# A nanobody against a DUF1476 protein, substitution by substitution

The target is a DUF1476 domain-containing protein from Alphaproteobacteria, and the sequence used here may be a single domain of it. Its site is mostly helical, with a short loop, and mixes nonpolar side chains with polar and charged ones. The binder is a nanobody (VHH) of 113 residues. All structures and outcomes here are computed rather than measured, so read every effect on binding as a prediction.

Target sequence: MKHATASSTAPASGIDADPRDNVIAYRNMLAGLWASRLMQIPDDAIQSYVAAVHQADLGEPRCDGVVEKLFGDLNRCGVSISREEVRRKLCEFHSRAIMQTRETD

Starting nanobody: DVQLQASGGGSVQAGGSLRLSCVASQNIESIVLMGWYRQVPGSQRERVALILGGSTNYAGSVEGRFTISRDNAKNSIYLQMNNLKPEDSAVYYCRAFGSDEYWGQGTQVTVSS

Predicted complex (target, then binder):
């Protein structure tokens, strides 16, 4: 086996490293992966879709841009889901992101 | 079920431009992923430009030079290729992914130095 994994991430010095920004980025990644699986987006486009979810988060208050993108994309692909269900999934991903970005004892 | 017809390839000198077209046989409004890939003989197809829902995505090697666009009324997507380089020479394929995966027939782009 040739995998070498390093869990360390170089901290961003002089750049805004707001812990809330890290949580939101991780939440958006989880949401993008979830939606990609439901829409059966091919593997070679999944990272491109995650990037598009991050872009949708810019310019709308809180997570409204992400909700509208996921709702629209999922329904366009025939995955029947309401805005309320998308919001509920985003809350779930947000909670998971908080848990996963915090230090543990 | 969906048929894709690509056209617009040809031969051009380095620094030149070409515009590729891809026409779908059916309505494309519900298709979440459409775009362009390219392939040189002996290599795998590589992503060039995608439309993903309402967003666009480009390979780093073409960003700033290529522009993908969609015209739903004509069931078409386009790739405007500017400042072409010899390494852009390839067969270009359009792709649609919805309930199933569809590929168009390729169109050859040849860029001479």
């Amino acid at each position: 086996m040739k995998h070498a994994t390093a869990s360390s991430t170089a901290p961003a010095s002089g750049i805004d490293a707001d812990p809330r920004d890290n949580v939101i980025a991780y939440r958006n990644m989880l949401a993008g992966l979830w939606a990609s699986r439901l829409m059966q987006i091919p593997d070679d486009a999944i990272q491109s879709y995650v990037a598009a979810v991050h872009q949708a988060d810019l310019g709308e208050p809180r997570c409204d841009g992400v909700v509208e993108k996921l709702f629209g994309d999922l329904n366009r692909c025939g995955v029947s889901i309401s805005r309320e269900e998308v919001r509920r999934k985003l809350c779930e991903f947000h909670s998971r992101a908080i848990m996963q970005t915090r230090e543990t004892d | 079920d969906v048929q894709l017809q690509a056209s617009g390839g040809g031969s051009v000198q380095a620094g030149g431009s070409l515009r590729l077209s891809c026409v779908a046989s059916q309505n494309i409004e519900s298709i979440v992923l459409m775009g362009w890939y390219r392939q040189v003989p002996g290599s795998q197809r590589e992503r060039v430009a995608l439309i993903l829902g309402g967003s666009t995505n480009y390979a780093g090697s073409v960003e700033g030079r290529f522009t993908i666009s969609r015209d739903n009324a004509k069931n078409s997507i386009y790739l405007q290729m500017n400042n072409l380089k010899p390494e852009d020479s390839a067969v270009y394929y359009c792709r649609a992914f919805g309930s199933d995966e569809y590929w168009g027939q390729g169109t050859q782009v040849t860029v001479s130095s």

Numbering runs sequentially along each chain and follows no antibody scheme. At the start, all three of the nanobody's binding loops (CDRs) reach the target. In CDR1, Val32 rests against target Met39 and Cys77, and Leu33 against target Pro42. In CDR2, Leu52 lies against target Ser48 and Tyr49, while Asn57 hydrogen-bonds to that serine. In CDR3, Arg95 and Phe97 both meet target Pro42, and Arg95 forms a salt bridge with target Asp44.

Each round alters the incumbent, the best design so far, and is judged against it.

## CDR2 and the surface around target Tyr49

Round 1 makes G53L in CDR2, and the design ranks higher. Glycine has no side chain and only grazes target Asp73 and Arg76, whereas leucine settles against target Met39, Tyr49 and Asp73. The likely benefit is that it buries nonpolar surface that glycine leaves uncovered. The Leu53 design becomes the incumbent.

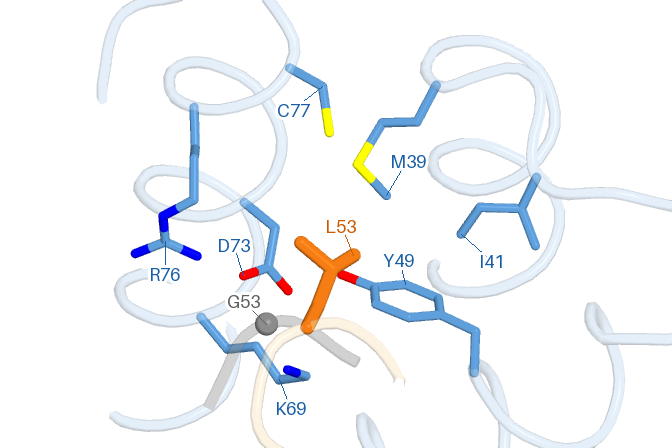
G53L, with the old side chain in gray, the new one in orange and target residues, including Met39, Tyr49 and Asp73, in blue. Throughout, dashed lines are the polar contacts of just the one model drawn; some don't hold up in repeat predictions, and the text doesn't count them.

## CDR3 and the target loop

Round 2 pairs R95L with F97W in CDR3, a combination predicted to be severely damaging. In the incumbent, Arg95 engages target Pro42 and Asp44, and Phe97 lies against target Gln40 and Pro42. The variant cannot be placed reliably on the target, so its contacts are unknown. Leucine cannot form the salt bridge and tryptophan may be too bulky, but this round does not separate the two effects.

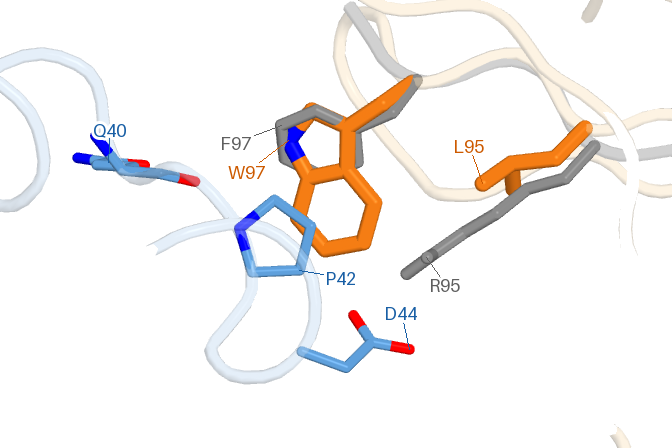
R95L and F97W beside target Gln40, Pro42 and Asp44.

In round 3, F97L alone ranks lower. Leucine keeps the contact with target Pro42 but loses the one with Gln40. Both side chains are hydrophobic, which suggests that the reach or flat face of the ring matters along this loop. Phe97 stays.

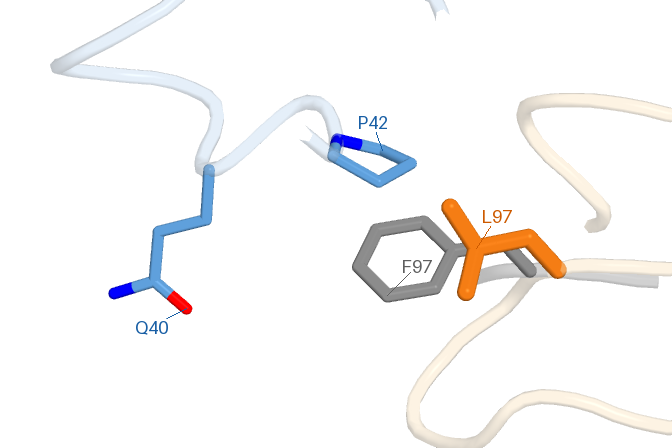
F97L with target Gln40 and Pro42.

## CDR2 along the target helices

Round 4 combines L53F and N57D, both in CDR2, and is computed to be favorable. Phe53 retains leucine's contacts with target Met39, Tyr49 and Asp73 and extends to Ile41, Arg76 and Cys77. Asp57 touches and hydrogen-bonds to target Ser48, just as asparagine does. Elsewhere, binder Val32 gains contact with target Arg76.

A ring filling more of this partly nonpolar patch is an appealing explanation, although the new negative charge at position 57 could also contribute. Neither substitution can take the credit alone, and both pass into the incumbent.

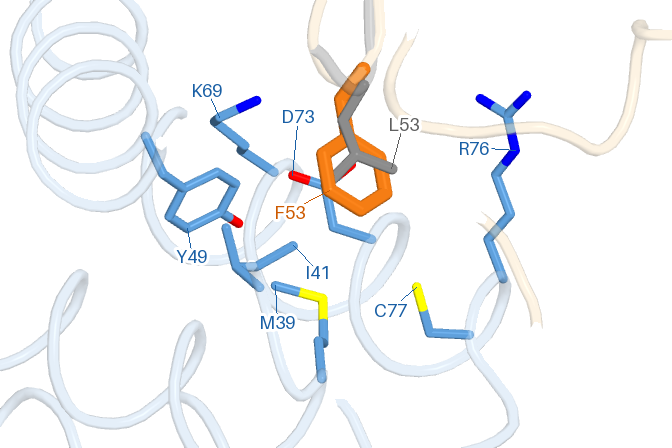
L53F among target Met39, Ile41, Tyr49, Asp73, Arg76 and Cys77.

## CDR1 and its partner loops

Round 5 brings together E29W in CDR1 and R95S in CDR3, and the result ranks far lower. In the incumbent, Glu29 makes a backbone hydrogen bond to target Arg76, and Arg95 meets target Pro42 and Asp44. The variant yields no trustworthy arrangement of the complex. A backbone bond can in principle survive a change of side chain, whereas serine cannot replace arginine's charge. That casts suspicion on R95S without clearing E29W, and neither is kept.

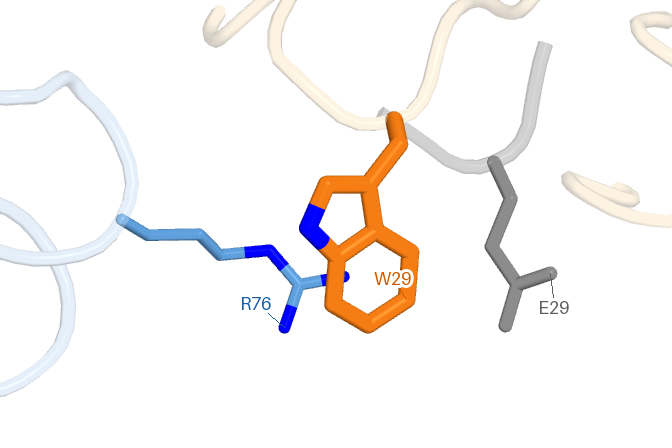
E29W near target Arg76.

Round 6, with L33V in CDR1 and D57T in CDR2, is computed to be strongly unfavorable. Leu33 rests on target Pro42 and Asp57 bonds to target Ser48, but the variant's placement is too uncertain to show what replaces these contacts. Valine and threonine both branch close to the backbone, which may spoil the fit, and threonine also removes a charge. Either substitution could be responsible, and both are dropped.

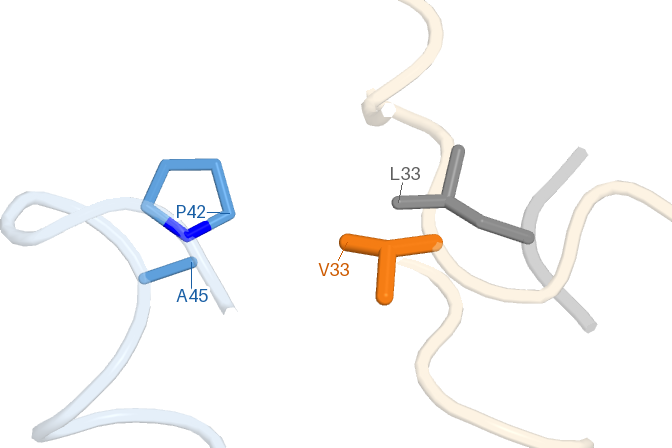
L33V beside target Pro42 and Ala45.

The CDR1 substitution S30N, in round 7, is predicted to be tolerated, ranking about level with the incumbent. Serine only brushes target Arg76, and asparagine makes no lasting contact. A swap between small polar residues at the rim probably has little to gain or lose. The incumbent keeps Ser30.

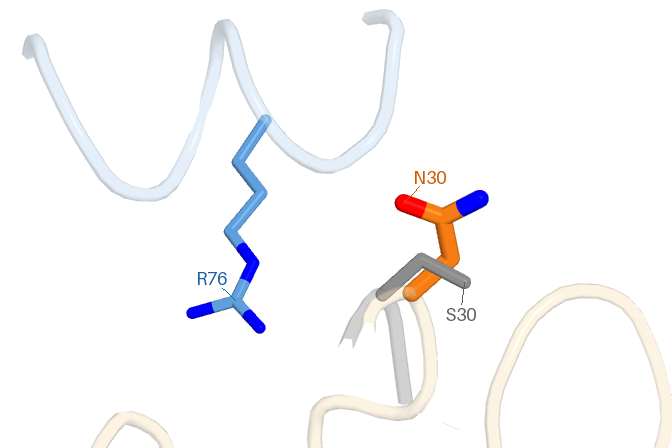
S30N near target Arg76.

## Around target Asp44 and Tyr49

Round 8 makes R95Y in CDR3, which ranks far lower. Arginine lies against target Pro42 and pairs with Asp44, while tyrosine hardly reaches the proline and forms no salt bridge. Binder Phe53 also loses its contact with target Ile41. Here position 95 changes alone, and the result suggests that a long, positively charged side chain suits this acidic spot in a way that a neutral ring does not. Arg95 is retained.

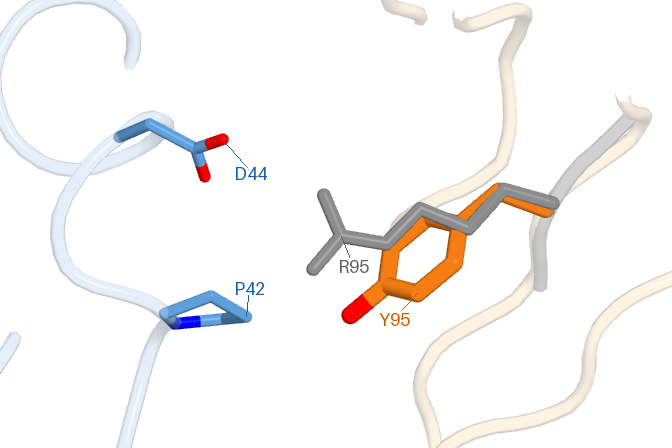
R95Y with target Pro42 and Asp44.

In round 9, L52G in CDR2 is predicted to be highly damaging. Leucine covers target Ser48 and Tyr49, and with glycine the nanobody has no dependable position on the target. Removing the side chain takes away nonpolar packing and may also loosen the backbone next to binder Phe53. Leu52 stays.

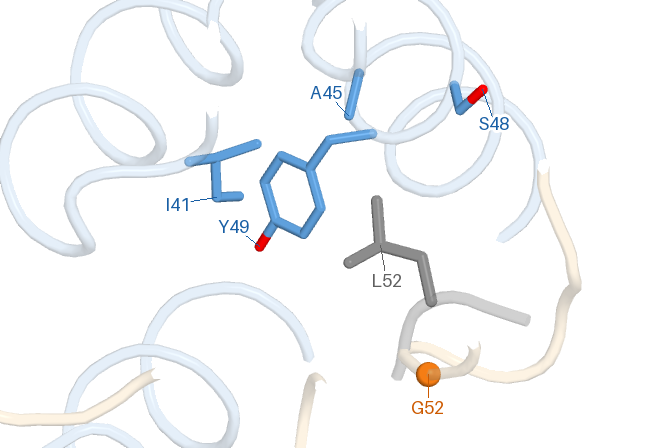
L52G alongside target Ile41, Ala45, Ser48 and Tyr49.

Round 10 changes the neighboring residue with F53E, and the design ranks far below the incumbent. Phenylalanine spans the target patch from Met39, Ile41 and Tyr49 to Asp73, Arg76 and Cys77, whereas the glutamate variant gives no reliable complex. Burying a carboxylate among nonpolar groups and close to target Asp73 is probably costly, even with Arg76 nearby. Phe53 is kept.

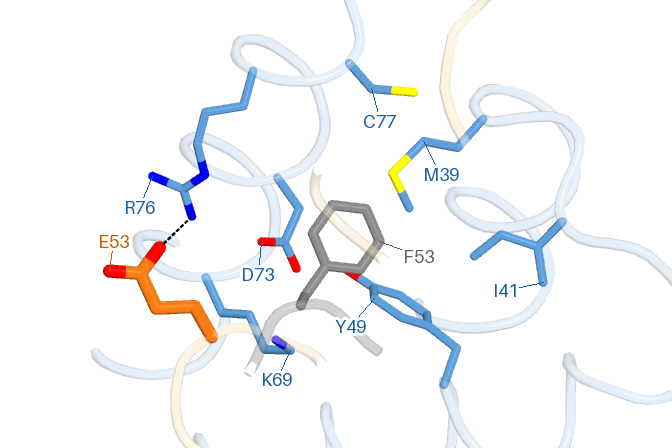
F53E among target Met39, Ile41, Tyr49, Asp73, Arg76 and Cys77.

## The margins of CDR1 and CDR3

Round 11 introduces I31F in CDR1, and it is predicted to be advantageous. Isoleucine and phenylalanine both make only glancing contact with target Arg76, so the contacts do not explain the gain. An effect on the shape of the loop is possible but unproven. Phe31 joins Phe53 and Asp57 in the incumbent.

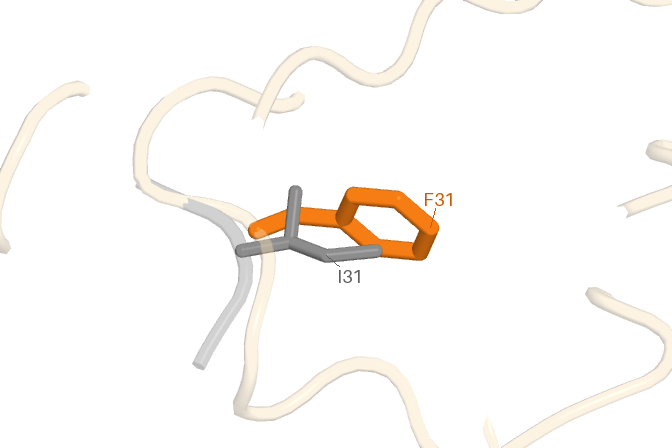
I31F, with no target residue close enough to be drawn.

With D100G in CDR3, round 12 is computed to be roughly neutral. Neither aspartate nor glycine holds a consistent contact with the target, which may be why losing both a charge and a side chain makes so little difference. Asp100 remains.

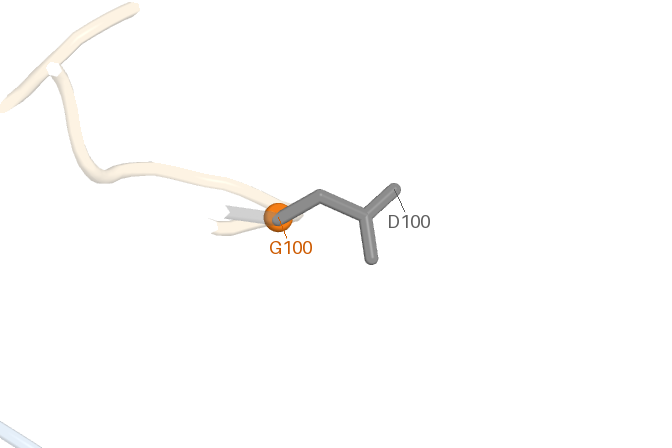
D100G, with no target residue near enough to appear.

## CDR3 at target Pro42

Round 13 tries R95Y again, now with Phe31 present, and it ranks far lower. As before, the salt bridge to target Asp44 disappears and tyrosine only skims Pro42. This time binder Phe53 loses target Arg76, while binder Val32 gains target Cys77. In both backgrounds a change in CDR3 alters a CDR2 contact, hinting that Arg95 helps set how the whole nanobody sits. The incumbent is unchanged.

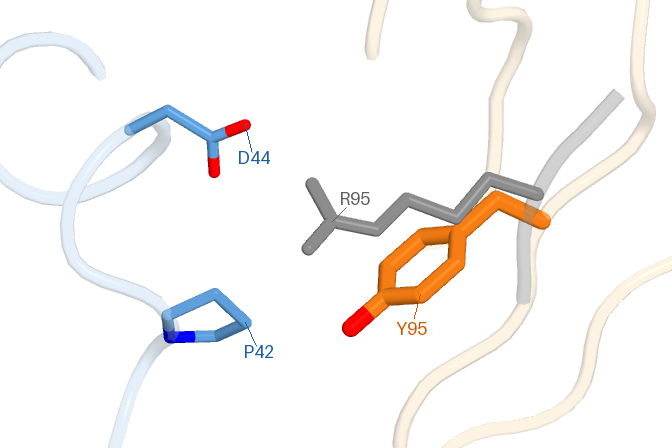
R95Y next to target Pro42 and Asp44.

In round 14, the CDR3 substitution F97T is computed to be unfavorable. In this incumbent, Phe97 lies along target Gln40, Ile41 and Pro42. The smaller, more polar threonine keeps just a faint contact with Pro42, and although binder Leu33 picks up contact with that proline, it apparently does not compensate. As with leucine in round 3, reduced coverage of the target loop is the likely cost. Phe97 stays.

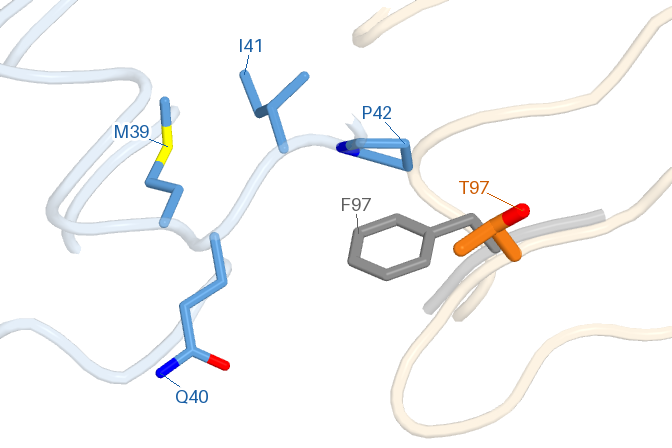
F97T along target Met39, Gln40, Ile41 and Pro42.

## Around target Ser48 and Arg76

Round 15 makes L50V in CDR2 and ranks about the same as the incumbent. Leucine lightly touches target Ala45 and Ser48, and valine grazes only Ser48. A hydrogen bond from the binder's framework residue Tyr37 to target Asp44 is also lost, suggesting that not every modeled hydrogen bond carries much weight. Leu50 is retained.

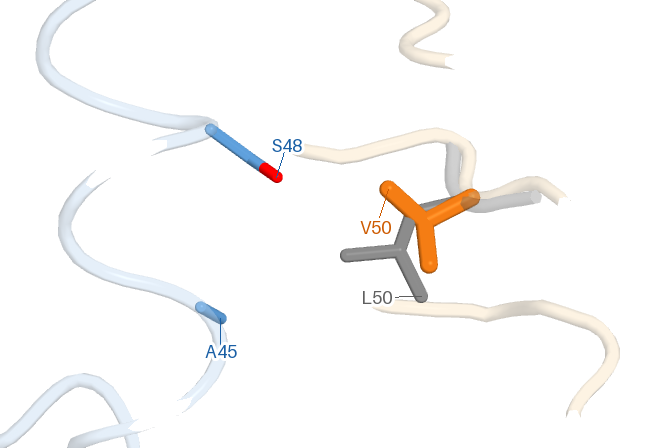
L50V beside target Ala45 and Ser48.

Round 16 combines V32A in CDR1 with D57N in CDR2, and the pair is predicted to be very damaging. Valine rests against target Arg76, whereas the shorter alanine has no stable target contact. Asn57 preserves both the contact and the hydrogen bond with target Ser48. The lost valine packing is the visible difference, but removing the charge at position 57 could matter without changing any contact. The cause remains unresolved, and neither substitution is adopted.

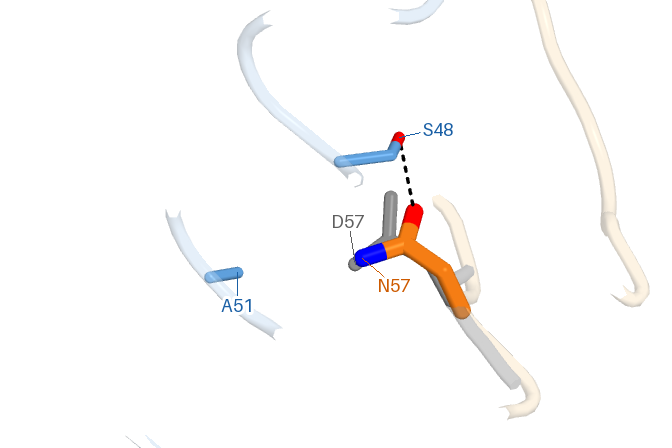
D57N with target Ser48 and Ala51.

## The resulting complex

The best design overall is the incumbent from round 11, which differs from the start by I31F, G53F and N57D. It ranks far higher than the starting nanobody, and its interface is predicted with confidence.

Final nanobody: DVQLQASGGGSVQAGGSLRLSCVASQNIESFVLMGWYRQVPGSQRERVALILFGSTDYAGSVEGRFTISRDNAKNSIYLQMNNLKPEDSAVYYCRAFGSDEYWGQGTQVTVSS

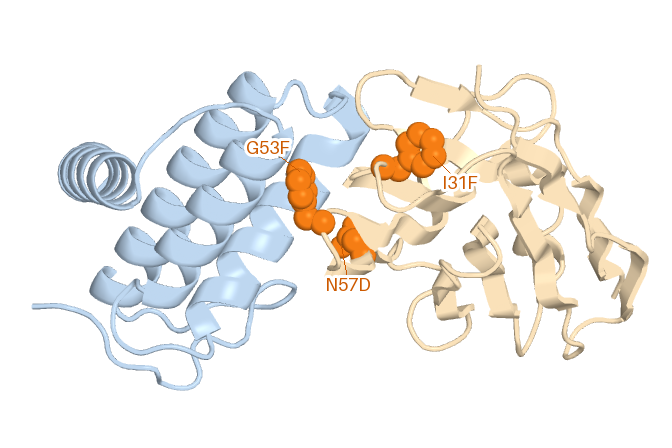
The whole final complex, with the target in pale blue, the binder in pale orange and the side chains that differ from the start as orange spheres.

## What this target wants from a binder

The predictions favor a hydrophobic pair in CDR2: leucine at position 52 against target Ser48 and Tyr49, and a large nonpolar residue at 53 over the patch around target Met39 and Tyr49. Leucine ranks above glycine at 53, and phenylalanine makes the broadest contact. In CDR3, they favor arginine at 95 to pair with target Asp44, and phenylalanine at 97 to cover the target loop from Gln40 to Pro42.

Around this core, the favored design has Val32 against target Arg76 and Asp57 bonded to target Ser48, though the evidence for each comes only from paired substitutions. Phenylalanine is preferred to isoleucine at binder position 31, for reasons the contacts do not reveal. Positions 30, 50 and 100 accept the substitutions tried, with no clear gain.

The predictions argue against stripping the side chain from position 52, putting a negative charge at 53, giving up the arginine at 95, or trading the ring at 97 for a smaller side chain.